Client: This site poses an awkward chemical problem: a few oily side chains sit among acids and lysines on a helix, with a loop alongside. A binder has to cover the oil without stranding its own charges. The target is a DUF1488 family protein from Paraburkholderia, perhaps only one domain of it, and the binder is a 75-residue minibinder.
Target sequence: MQSEIESDVAITADRQAVNFTVKVRGRPVYCSVTRQALEEWFWLPKQASDEKLLKAFFDGVNRISAVATRKSLRTGTGESRLVLEKRDFEIGI
Starting binder sequence: SRAELEAEANRLLVRALRLLHEVEQGRGDVDELRRVFREFARVARASGSASLEKIVKSLKKELEEAGIEVDEANQ

Co-folded model of the target and the binder:
């Protein structure tokens, strides 16, 4: 199964997450990944600038996309944004 | 307006970092990345935002560390 990050990547207004969209089975799934997850799993320094936040996101984009796709398939898509938290990246999940 | 310039700069920043990731993976368009960086720098400076100008310098350093020569001051 192949997923792509769409071009709508953006930092949330409160700067605590990065919003993105993956395409799962041809349909858009609206997601976010928390800053805390990026700090834990993608080496983002605390209080990092917007550039470093986006860099960490793109450095990890293949893993983030795969985790989003897997969570989407496991839990289904609802009306709310699918949120990837640090626990979603734990090994063996 | 200033808000519009900042929004455009942020969109260009996202595009530049996506392109850098693709280049680091061996499939990116380095010439497009250089063009996007130049446009980002121009828009960031036009906005008057000190924080965006700091980002221009940080991004330039990252591109150079990745082996990508860039020109921010082609006026």
């Amino acid at each position: 199964m192949q997923s792509e990050i769409e071009s709508d990547v953006a930092i949330t207004a409160d700067r605590q997450a990065v919003n993105f969209t993956v395409k799962v089975r041809g349909r858009p799934v609206y997601c976010s990944v928390t800053r805390q997850a990026l700090e834990e799993w993608f080496w983002l320094p605390k209080q990092a600038s917007d550039e470093k936040l986006l860099k960490a996101f793109f450095d990890g984009v293949n893993r983030i996309s795969a985790v989003a796709t897997r969570k989407s398939l496991r839990t289904g898509t609802g009306e709310s944004r699918l949120v990837l938290e640090k626990r979603d990246f734990e090994i063996g999940i | 307006s200033r808000a519009e310039l900042e929004a455009e700069a942020n969109r260009l920043l996202v595009r530049a970092l996506r392109l850098l990731h693709e280049v680091e993976q061996g499939r990116g368009d380095v010439d497009e990345l250089r063009r996007v960086f130049r446009e980002f720098a121009r828009v960031a400076r036009a906005s008057g935002s000190a924080s965006l100008e700091k980002i221009v310098k940080s991004l330039k350093k990252e591109l150079e560390e990745a082996g990508i020569e860039v020109d921010e001051a082609n006026q």

Consultant: One caution first: a structure prediction model produces every structure and every binding outcome discussed here, and nothing is measured. On the target, the oily residues are chiefly Leu54 and Phe58, with Val9 and Val61 nearby. Around them are the acids Asp50, Glu51 and Asp59, and the lysines Lys52 and Lys55. The binder meets them with its first and third helices.

Client: Start in the middle of the binder's helix 1, where Leu17 packs against target Leu54 and Phe58. Does L17I make this binder a better binder?

Consultant: No, it's predicted to be no different, so the starting design stays the best so far. Ile17 keeps both contacts and adds target Lys55. Elsewhere, binder Leu59 gains contact with Glu51, while Leu13 and Ile55 lose theirs and His21 loses Val61. These gains and losses may roughly cancel.

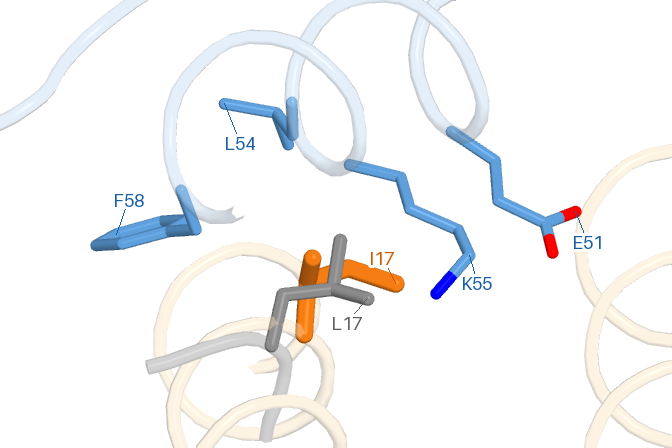
Close-up of L17I, with the old side chain in gray, the new one in orange and target residues Glu51, Leu54, Lys55 and Phe58 in blue. Dashes in these pictures mark polar contacts in a single prediction; a bond that most other predictions lack is treated as absent in the text.

Client: Same position, same starting contacts with Leu54 and Phe58, but a smaller side chain. Does the L17V variant hold on to the target more tightly?

Consultant: Seemingly yes, and by a large predicted margin; it becomes the best design so far. Val17 touches Leu54, Lys55 and Phe58, just as Ile17 does. A smaller side chain may simply suit this spot, but the contacts don't explain why valine should do so much better than isoleucine.

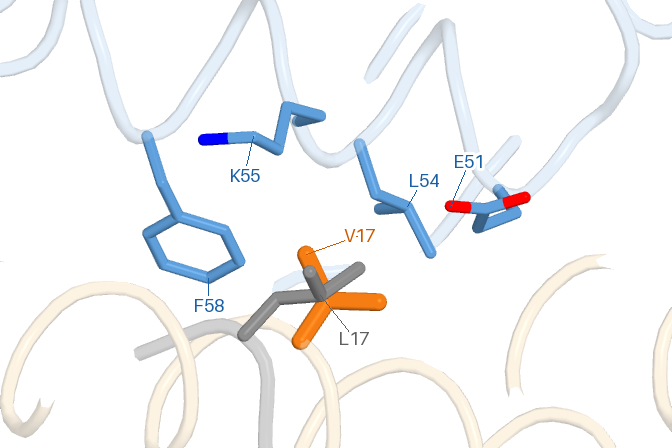
Close-up of L17V beside target residues Glu51, Leu54, Lys55 and Phe58.

Client: With Val17 in place, look one turn back along helix 1, at Val14. It packs on target Val9, Leu54 and Phe58. Would you be able to tell me whether V14L damages the interface between this binder and the target?

Consultant: Yes, predicted binding suffers badly, and Val14 stays. The model no longer settles on a reliable placement for the binder, so there are no new contacts to read. Leucine is just as oily as valine, so the likelier problem is its extra size.

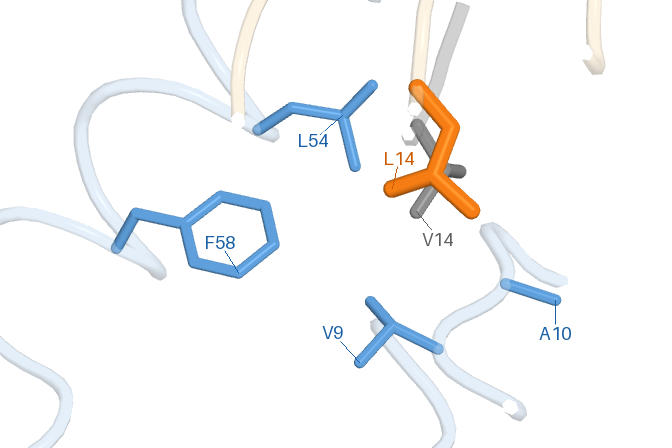
Close-up of V14L beside target residues Val9, Ala10, Leu54 and Phe58.

Client: Now helix 3. Binder Glu62 lies against target Lys55, but also close to Glu51, which carries the same negative charge. Should E62K be avoided?

Consultant: Not necessarily; it's predicted to be neutral, and the best design so far keeps Glu62. Lys62 forms a salt bridge with Glu51 and packs against it, but the contact with Lys55 is gone. One favorable charge pairing may merely replace another.

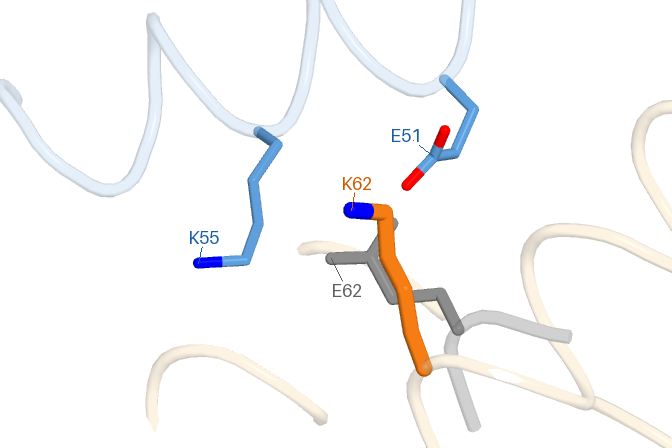
Close-up of E62K beside target residues Glu51 and Lys55.

Client: Back on helix 1, His21 packs on target Phe58 and hydrogen-bonds to Asp59. Would the binder bind better or worse after H21V?

Consultant: Much worse, by the prediction, so His21 stays. The model finds no dependable placement for this variant. Valine can still offer an oily surface to Phe58, but it cannot hydrogen-bond through its side chain, and that is the probable loss.

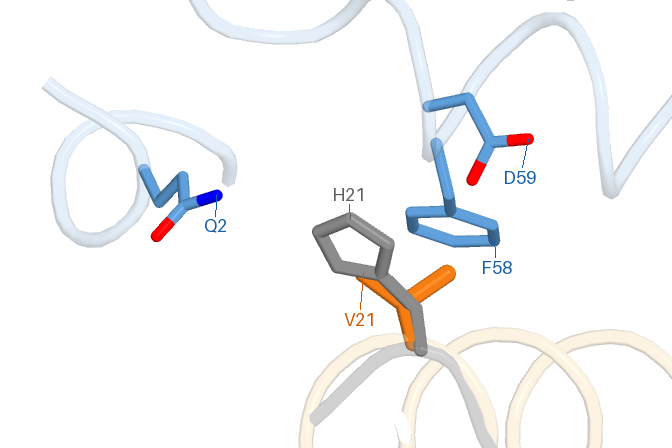
Close-up of H21V, laid onto the earlier design's pose, beside target residues Gln2, Phe58 and Asp59.

Client: Leu13, near the start of the helix 1 contact surface, packs on target Leu54. Does L13F make a better binder?

Consultant: No, a far worse one is predicted, and Leu13 is kept. Again the binder has no trustworthy placement. Phenylalanine is oily too, so greasiness isn't what's missing; its bulky ring may be too large for the space around Leu54.

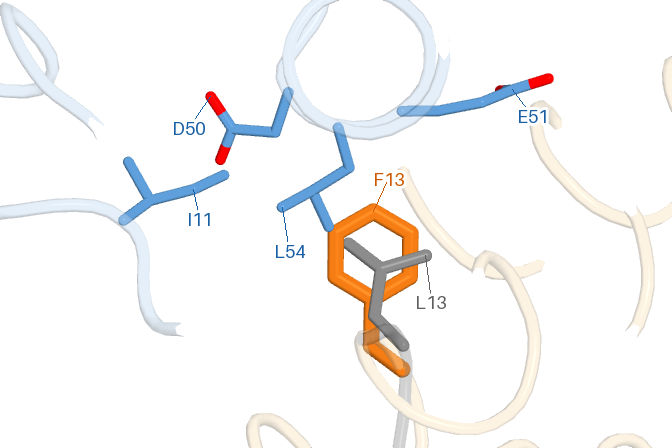
Close-up of L13F beside target residues Ile11, Asp50, Glu51 and Leu54.

Client: Return to His21, with its contact to Phe58 and its hydrogen bond to Asp59. Does the H21I variant hold on to the target more tightly?

Consultant: Seemingly not; its predicted grip loosens, and the best design so far is unchanged. The binder takes up a different pose, in which Ile21 packs on target Thr69 and Arg70. Like valine, isoleucine cannot replace histidine's hydrogen bond, which may help explain why the original placement is lost.

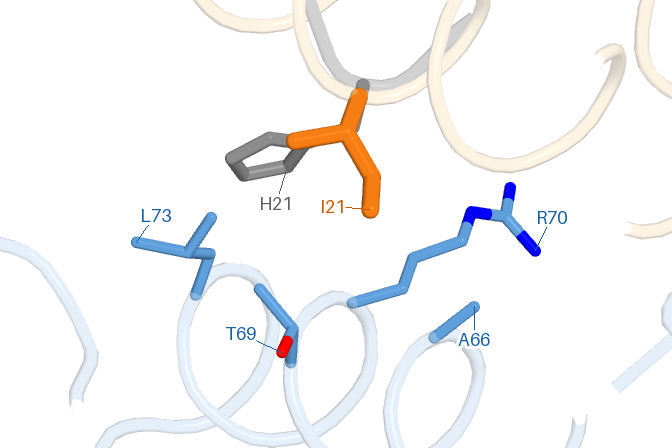
Close-up of H21I, with the old binder laid onto the new pose, beside target residues Ala66, Thr69, Arg70 and Leu73.

Client: On helix 3, Ser58 hydrogen-bonds to target Glu51. Would you be able to tell me whether S58D damages the interface?

Consultant: Yes, binding likely suffers, so Ser58 remains. The pose shifts, and Asp58 now forms a salt bridge with target Arg63 instead of contacting Glu51. Aspartate would put a negative charge next to Glu51, and repulsion there is a reasonable suspect.

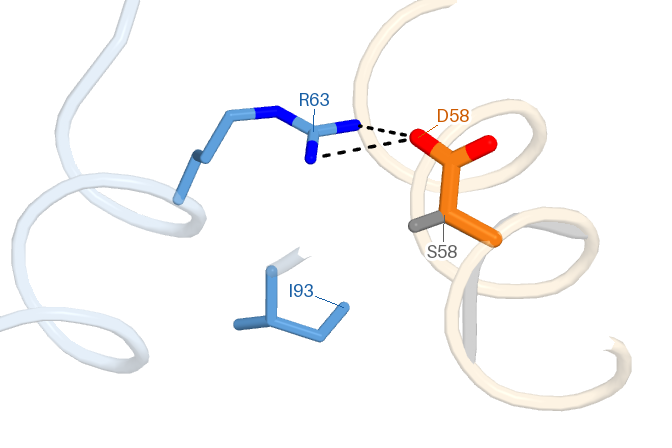
Close-up of S58D, with the old binder laid onto the new pose, beside target residues Arg63 and Ile93.

Client: Take binder Glu62 again, packed on target Lys55 with its like charge near Glu51. This time the charge goes but the length stays. Should E62Q be avoided?

Consultant: No, it boosts predicted binding, and Gln62 joins Val17 in the best design so far. Gln62 itself makes only light contact with Glu51, Lys52 and Lys55. Nearby, Ile55 and Ser58 now pack on Glu51, while Leu59 no longer does. Removing the repulsion from Glu51 may help, though it can't be the whole story, because E62K removes it too and is predicted to be neutral.

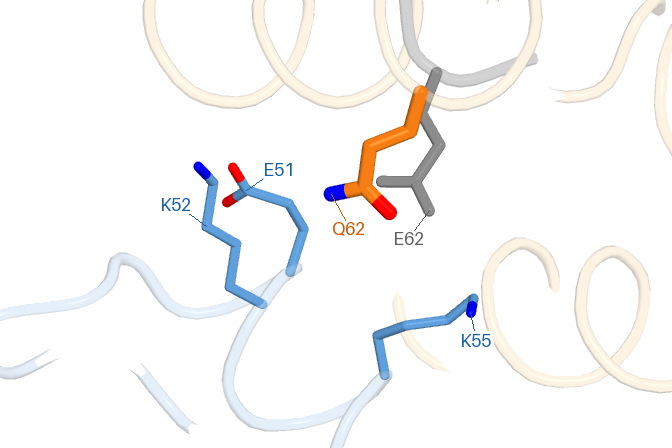
Close-up of E62Q beside target residues Glu51, Lys52 and Lys55.

Client: At the far end of the helix 1 contact surface, Glu24 forms a salt bridge with target Lys55, although it also sits near the like-charged Asp59. Would the binder bind better or worse after E24F?

Consultant: Much worse, according to the prediction, and Glu24 stays. Phe24 finds no lasting contact with the target, the pose shifts, and Ser58 stops packing on Glu51. Phenylalanine has no charge to pair with Lys55, so the lost salt bridge is the likely cost.

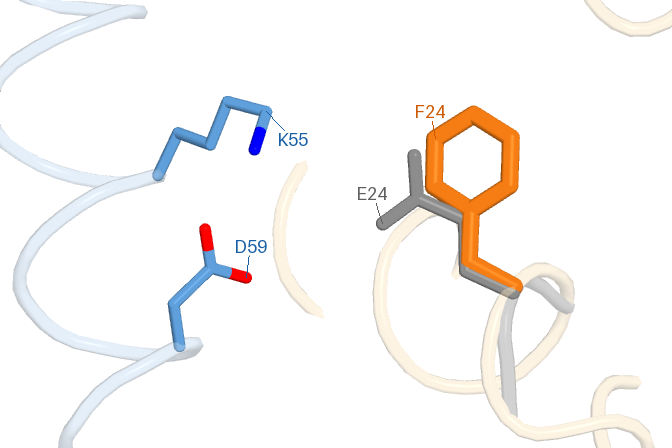
Close-up of E24F beside target residues Lys55 and Asp59.

Client: His21 once more, still packing on Phe58 and hydrogen-bonded to Asp59. An aromatic replacement at least keeps a ring there. Does H21F make this binder a better binder?

Consultant: No, a worse one is predicted, and histidine stays. Phe21 packs on Phe58, Asp59 and Val61, so it touches more of the target than His21 does. What it lacks is a polar group to hydrogen-bond with Asp59, and the valine and isoleucine variants share that lack.

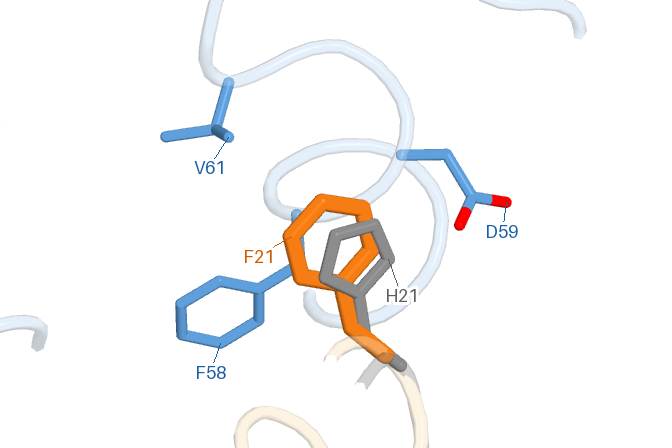
Close-up of H21F beside target residues Phe58, Asp59 and Val61.

Client: In the best design so far, Leu13 packs on target Asp50, Glu51 and Leu54. Does the L13Y variant hold on more tightly?

Consultant: Seemingly not; its predicted grip loosens drastically, and Leu13 stays. The model can't place this binder with any confidence. Tyrosine, like phenylalanine, brings a large ring, so excess bulk again looks like the probable fault.

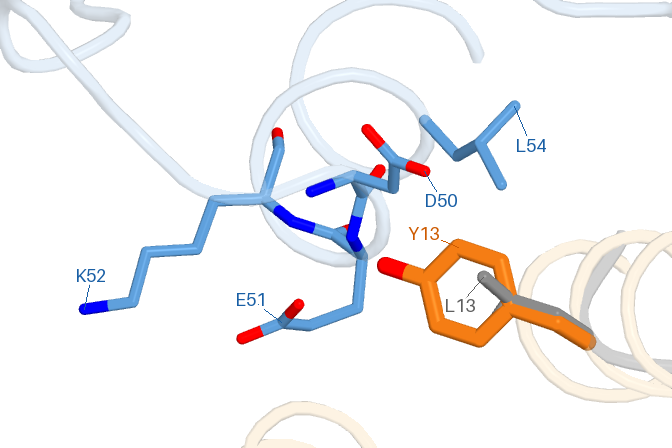
Close-up of L13Y, laid onto the earlier design's pose, beside target residues Asp50, Glu51, Lys52 and Leu54.

Client: Val17 now packs on target Glu51, Leu54, Lys55 and Phe58. With an acid in that neighborhood, would you be able to tell me whether V17K damages the interface?

Consultant: Yes, predicted binding suffers severely, so Val17 stays. No reliable pose emerges. Lysine would bring a positive charge to a spot lined by oily Leu54 and Phe58 and by the equally positive Lys55, which probably outweighs any attraction to Glu51.

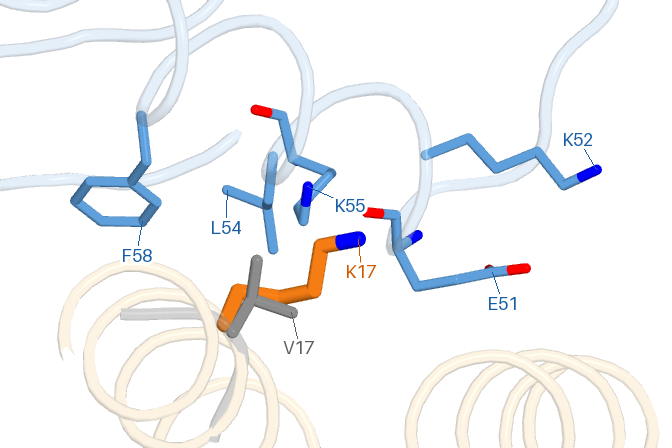
Close-up of V17K, laid onto the earlier design's pose, beside target residues Glu51, Lys52, Leu54, Lys55 and Phe58.

Client: Gln62 makes only light contact with Glu51, Lys52 and Lys55, so perhaps its side chain is dispensable. Should Q62G be avoided?

Consultant: Yes, predicted binding drops, and Gln62 is kept. Gly62 has no stable contact with the target, and Ser58 stops packing on Glu51. His21 does gain a hydrogen bond to the backbone of Phe58, evidently without making up the difference. Glycine has no side chain to reach across, so even those light contacts may matter.

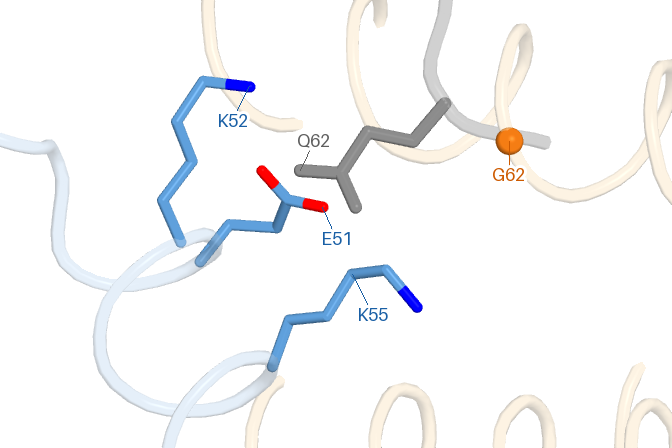
Close-up of Q62G beside target residues Glu51, Lys52 and Lys55.

Client: Binder Ile55, on helix 3, packs on target Asp50 and Glu51. Two acids seem to invite a positive charge. Would the binder bind better or worse after I55K?

Consultant: Worse by a wide margin, the prediction says, so Ile55 remains. The new lysine does form a salt bridge with Asp50, and His21 gains a hydrogen bond to the backbone of Phe58. But Leu13 loses its contact with Asp50, and the lysine sits near target Arg15, which is also positive. That repulsion may be part of the cost.

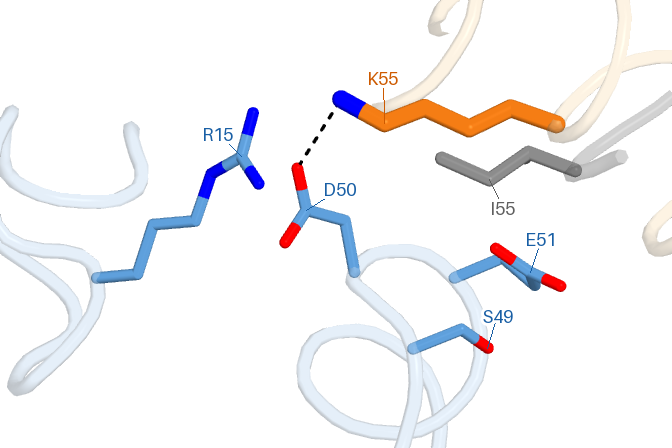
Close-up of I55K beside target residues Arg15, Ser49, Asp50 and Glu51.

Client: Now position 62 with a long, oily side chain in place of Gln62, which only grazes Glu51, Lys52 and Lys55. Does Q62M make a better binder?

Consultant: Yes, it's predicted to, and Met62 enters the best design so far alongside Val17. It packs firmly on the same three target residues. Methionine is long and uncharged, so it can plausibly lie along the oily stretches of the lysine side chains without repelling Glu51.

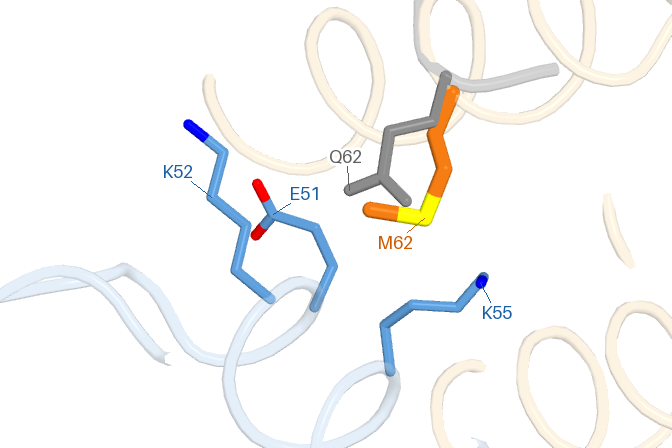
Close-up of Q62M beside target residues Glu51, Lys52 and Lys55.

Client: Arg18, on helix 1, faces the target's loop. Its side chain hydrogen-bonds to the backbone of Ile5 and Glu6, and it packs on Phe58. Does the R18Y variant hold on to the target more tightly?

Consultant: Seemingly not; its predicted grip stays similar, and Arg18 is retained. Tyr18 packs on Gln2, Ser3, Glu6 and Phe58, and hydrogen-bonds to the backbone of Ser3. Binder Arg15 also gains a salt bridge with Glu6, and His21 a hydrogen bond to Asp59. Tyrosine is both polar and aromatic, so it can probably stand in for arginine here.

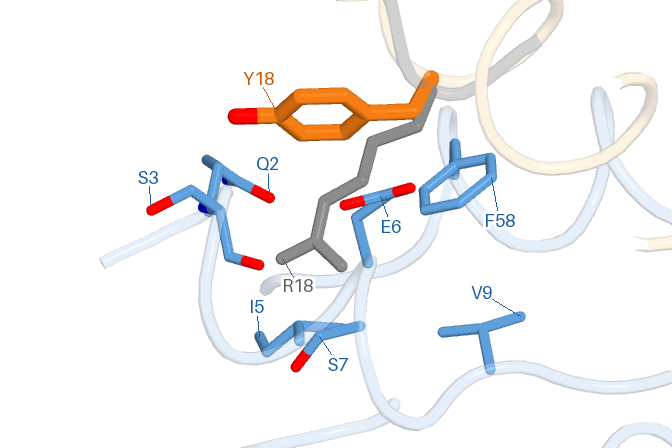
Close-up of R18Y beside target residues Gln2, Ser3, Ile5, Glu6, Ser7, Val9 and Phe58.

Client: The same Arg18, with the same loop hydrogen bonds and the same contact with Phe58. Would you be able to tell me whether R18P damages the interface?

Consultant: Yes, predicted binding suffers greatly, and Arg18 stays. Pro18 still packs on Phe58, but the loop hydrogen bonds vanish. On helix 3, Ile55 loses Asp50 and Met62 loses Lys55. Proline has no polar side-chain group to hydrogen-bond with the loop, which likely accounts for part of the loss.

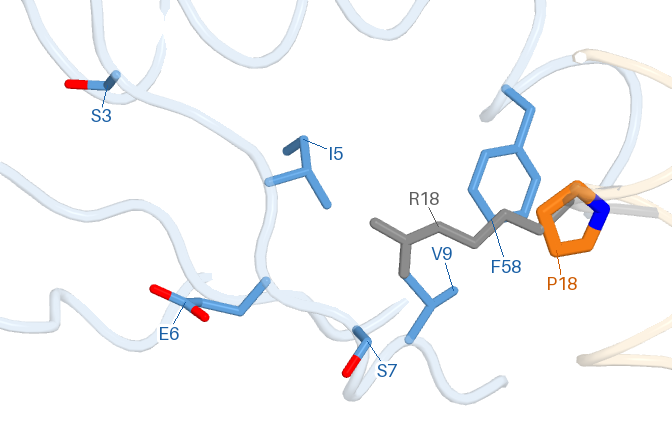
Close-up of R18P beside target residues Ser3, Ile5, Glu6, Ser7, Val9 and Phe58.

Client: One more at Val17, which packs on Leu54, Lys55 and Phe58. Tryptophan would offer far more oily surface. Should V17W be avoided?

Consultant: Yes, predicted binding drops sharply, and Val17 stays. The model gives no dependable placement. Tryptophan is much larger than valine, and this position probably has no room for it.

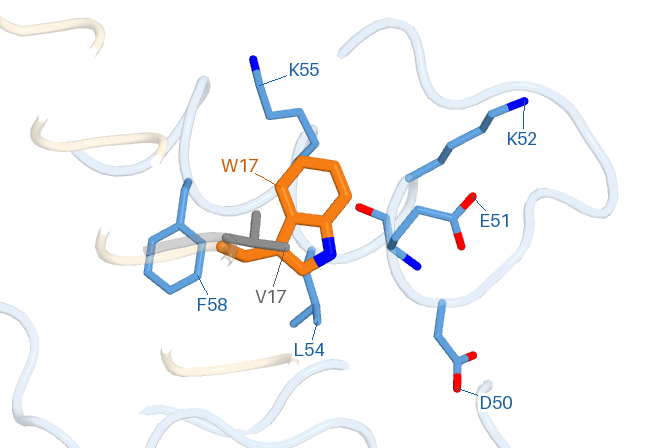
Close-up of V17W, laid onto the earlier design's pose, beside target residues Asp50, Glu51, Lys52, Leu54, Lys55 and Phe58.

Client: So which design comes out best overall?

Consultant: The one carrying L17V and, at position 62, methionine in place of the original glutamate. It's predicted to bind far better than the starting design, though whether it really binds is unknown.
Final binder sequence: SRAELEAEANRLLVRAVRLLHEVEQGRGDVDELRRVFREFARVARASGSASLEKIVKSLKKMLEEAGIEVDEANQ

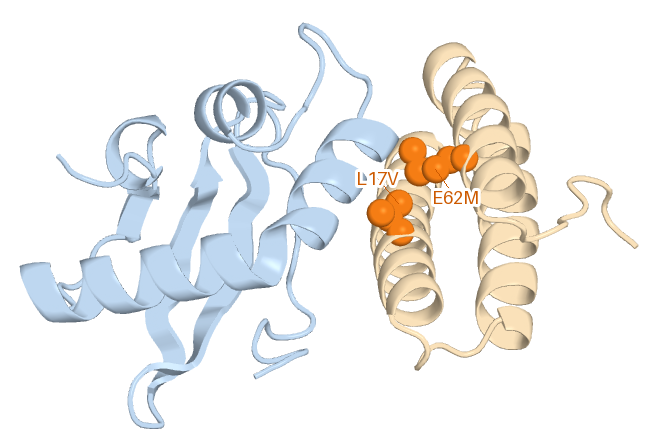
The whole final complex, with the target in pale blue, the binder in pale orange and the side chains that differ from the start as orange spheres.

Client: What, then, does this target want from a binder?

Consultant: The predictions favor a snug, oily strip on helix 1, facing target Leu54 and Phe58. Leucine suits position 13, where both aromatic replacements fare far worse. Valine suits 14 and 17: leucine at 14 is already too much, and at 17 isoleucine only matches the original leucine, while lysine and tryptophan do badly.

Around that strip, polar groups need partners. Position 21 favors histidine, since valine, isoleucine and phenylalanine all lose out. Glutamate at 24 pairs with Lys55, and phenylalanine, the only replacement tried, is much worse. Position 18 accepts arginine or tyrosine, both able to hydrogen-bond to the loop's backbone, but not proline.

On helix 3, the predictions favor isoleucine at 55 over lysine, and serine at 58 over aspartate, each on the evidence of a single replacement. Position 62 wants a long, uncharged side chain: glutamine improves on glutamate, and methionine on glutamine, whereas lysine merely equals glutamate and glycine falls behind glutamine.

What to avoid, then, is extra bulk against Leu54, a charge buried in the oily strip, and a negative charge beside Glu51. A new salt bridge is no guarantee either: those made by E62K, S58D and I55K bring no predicted gain.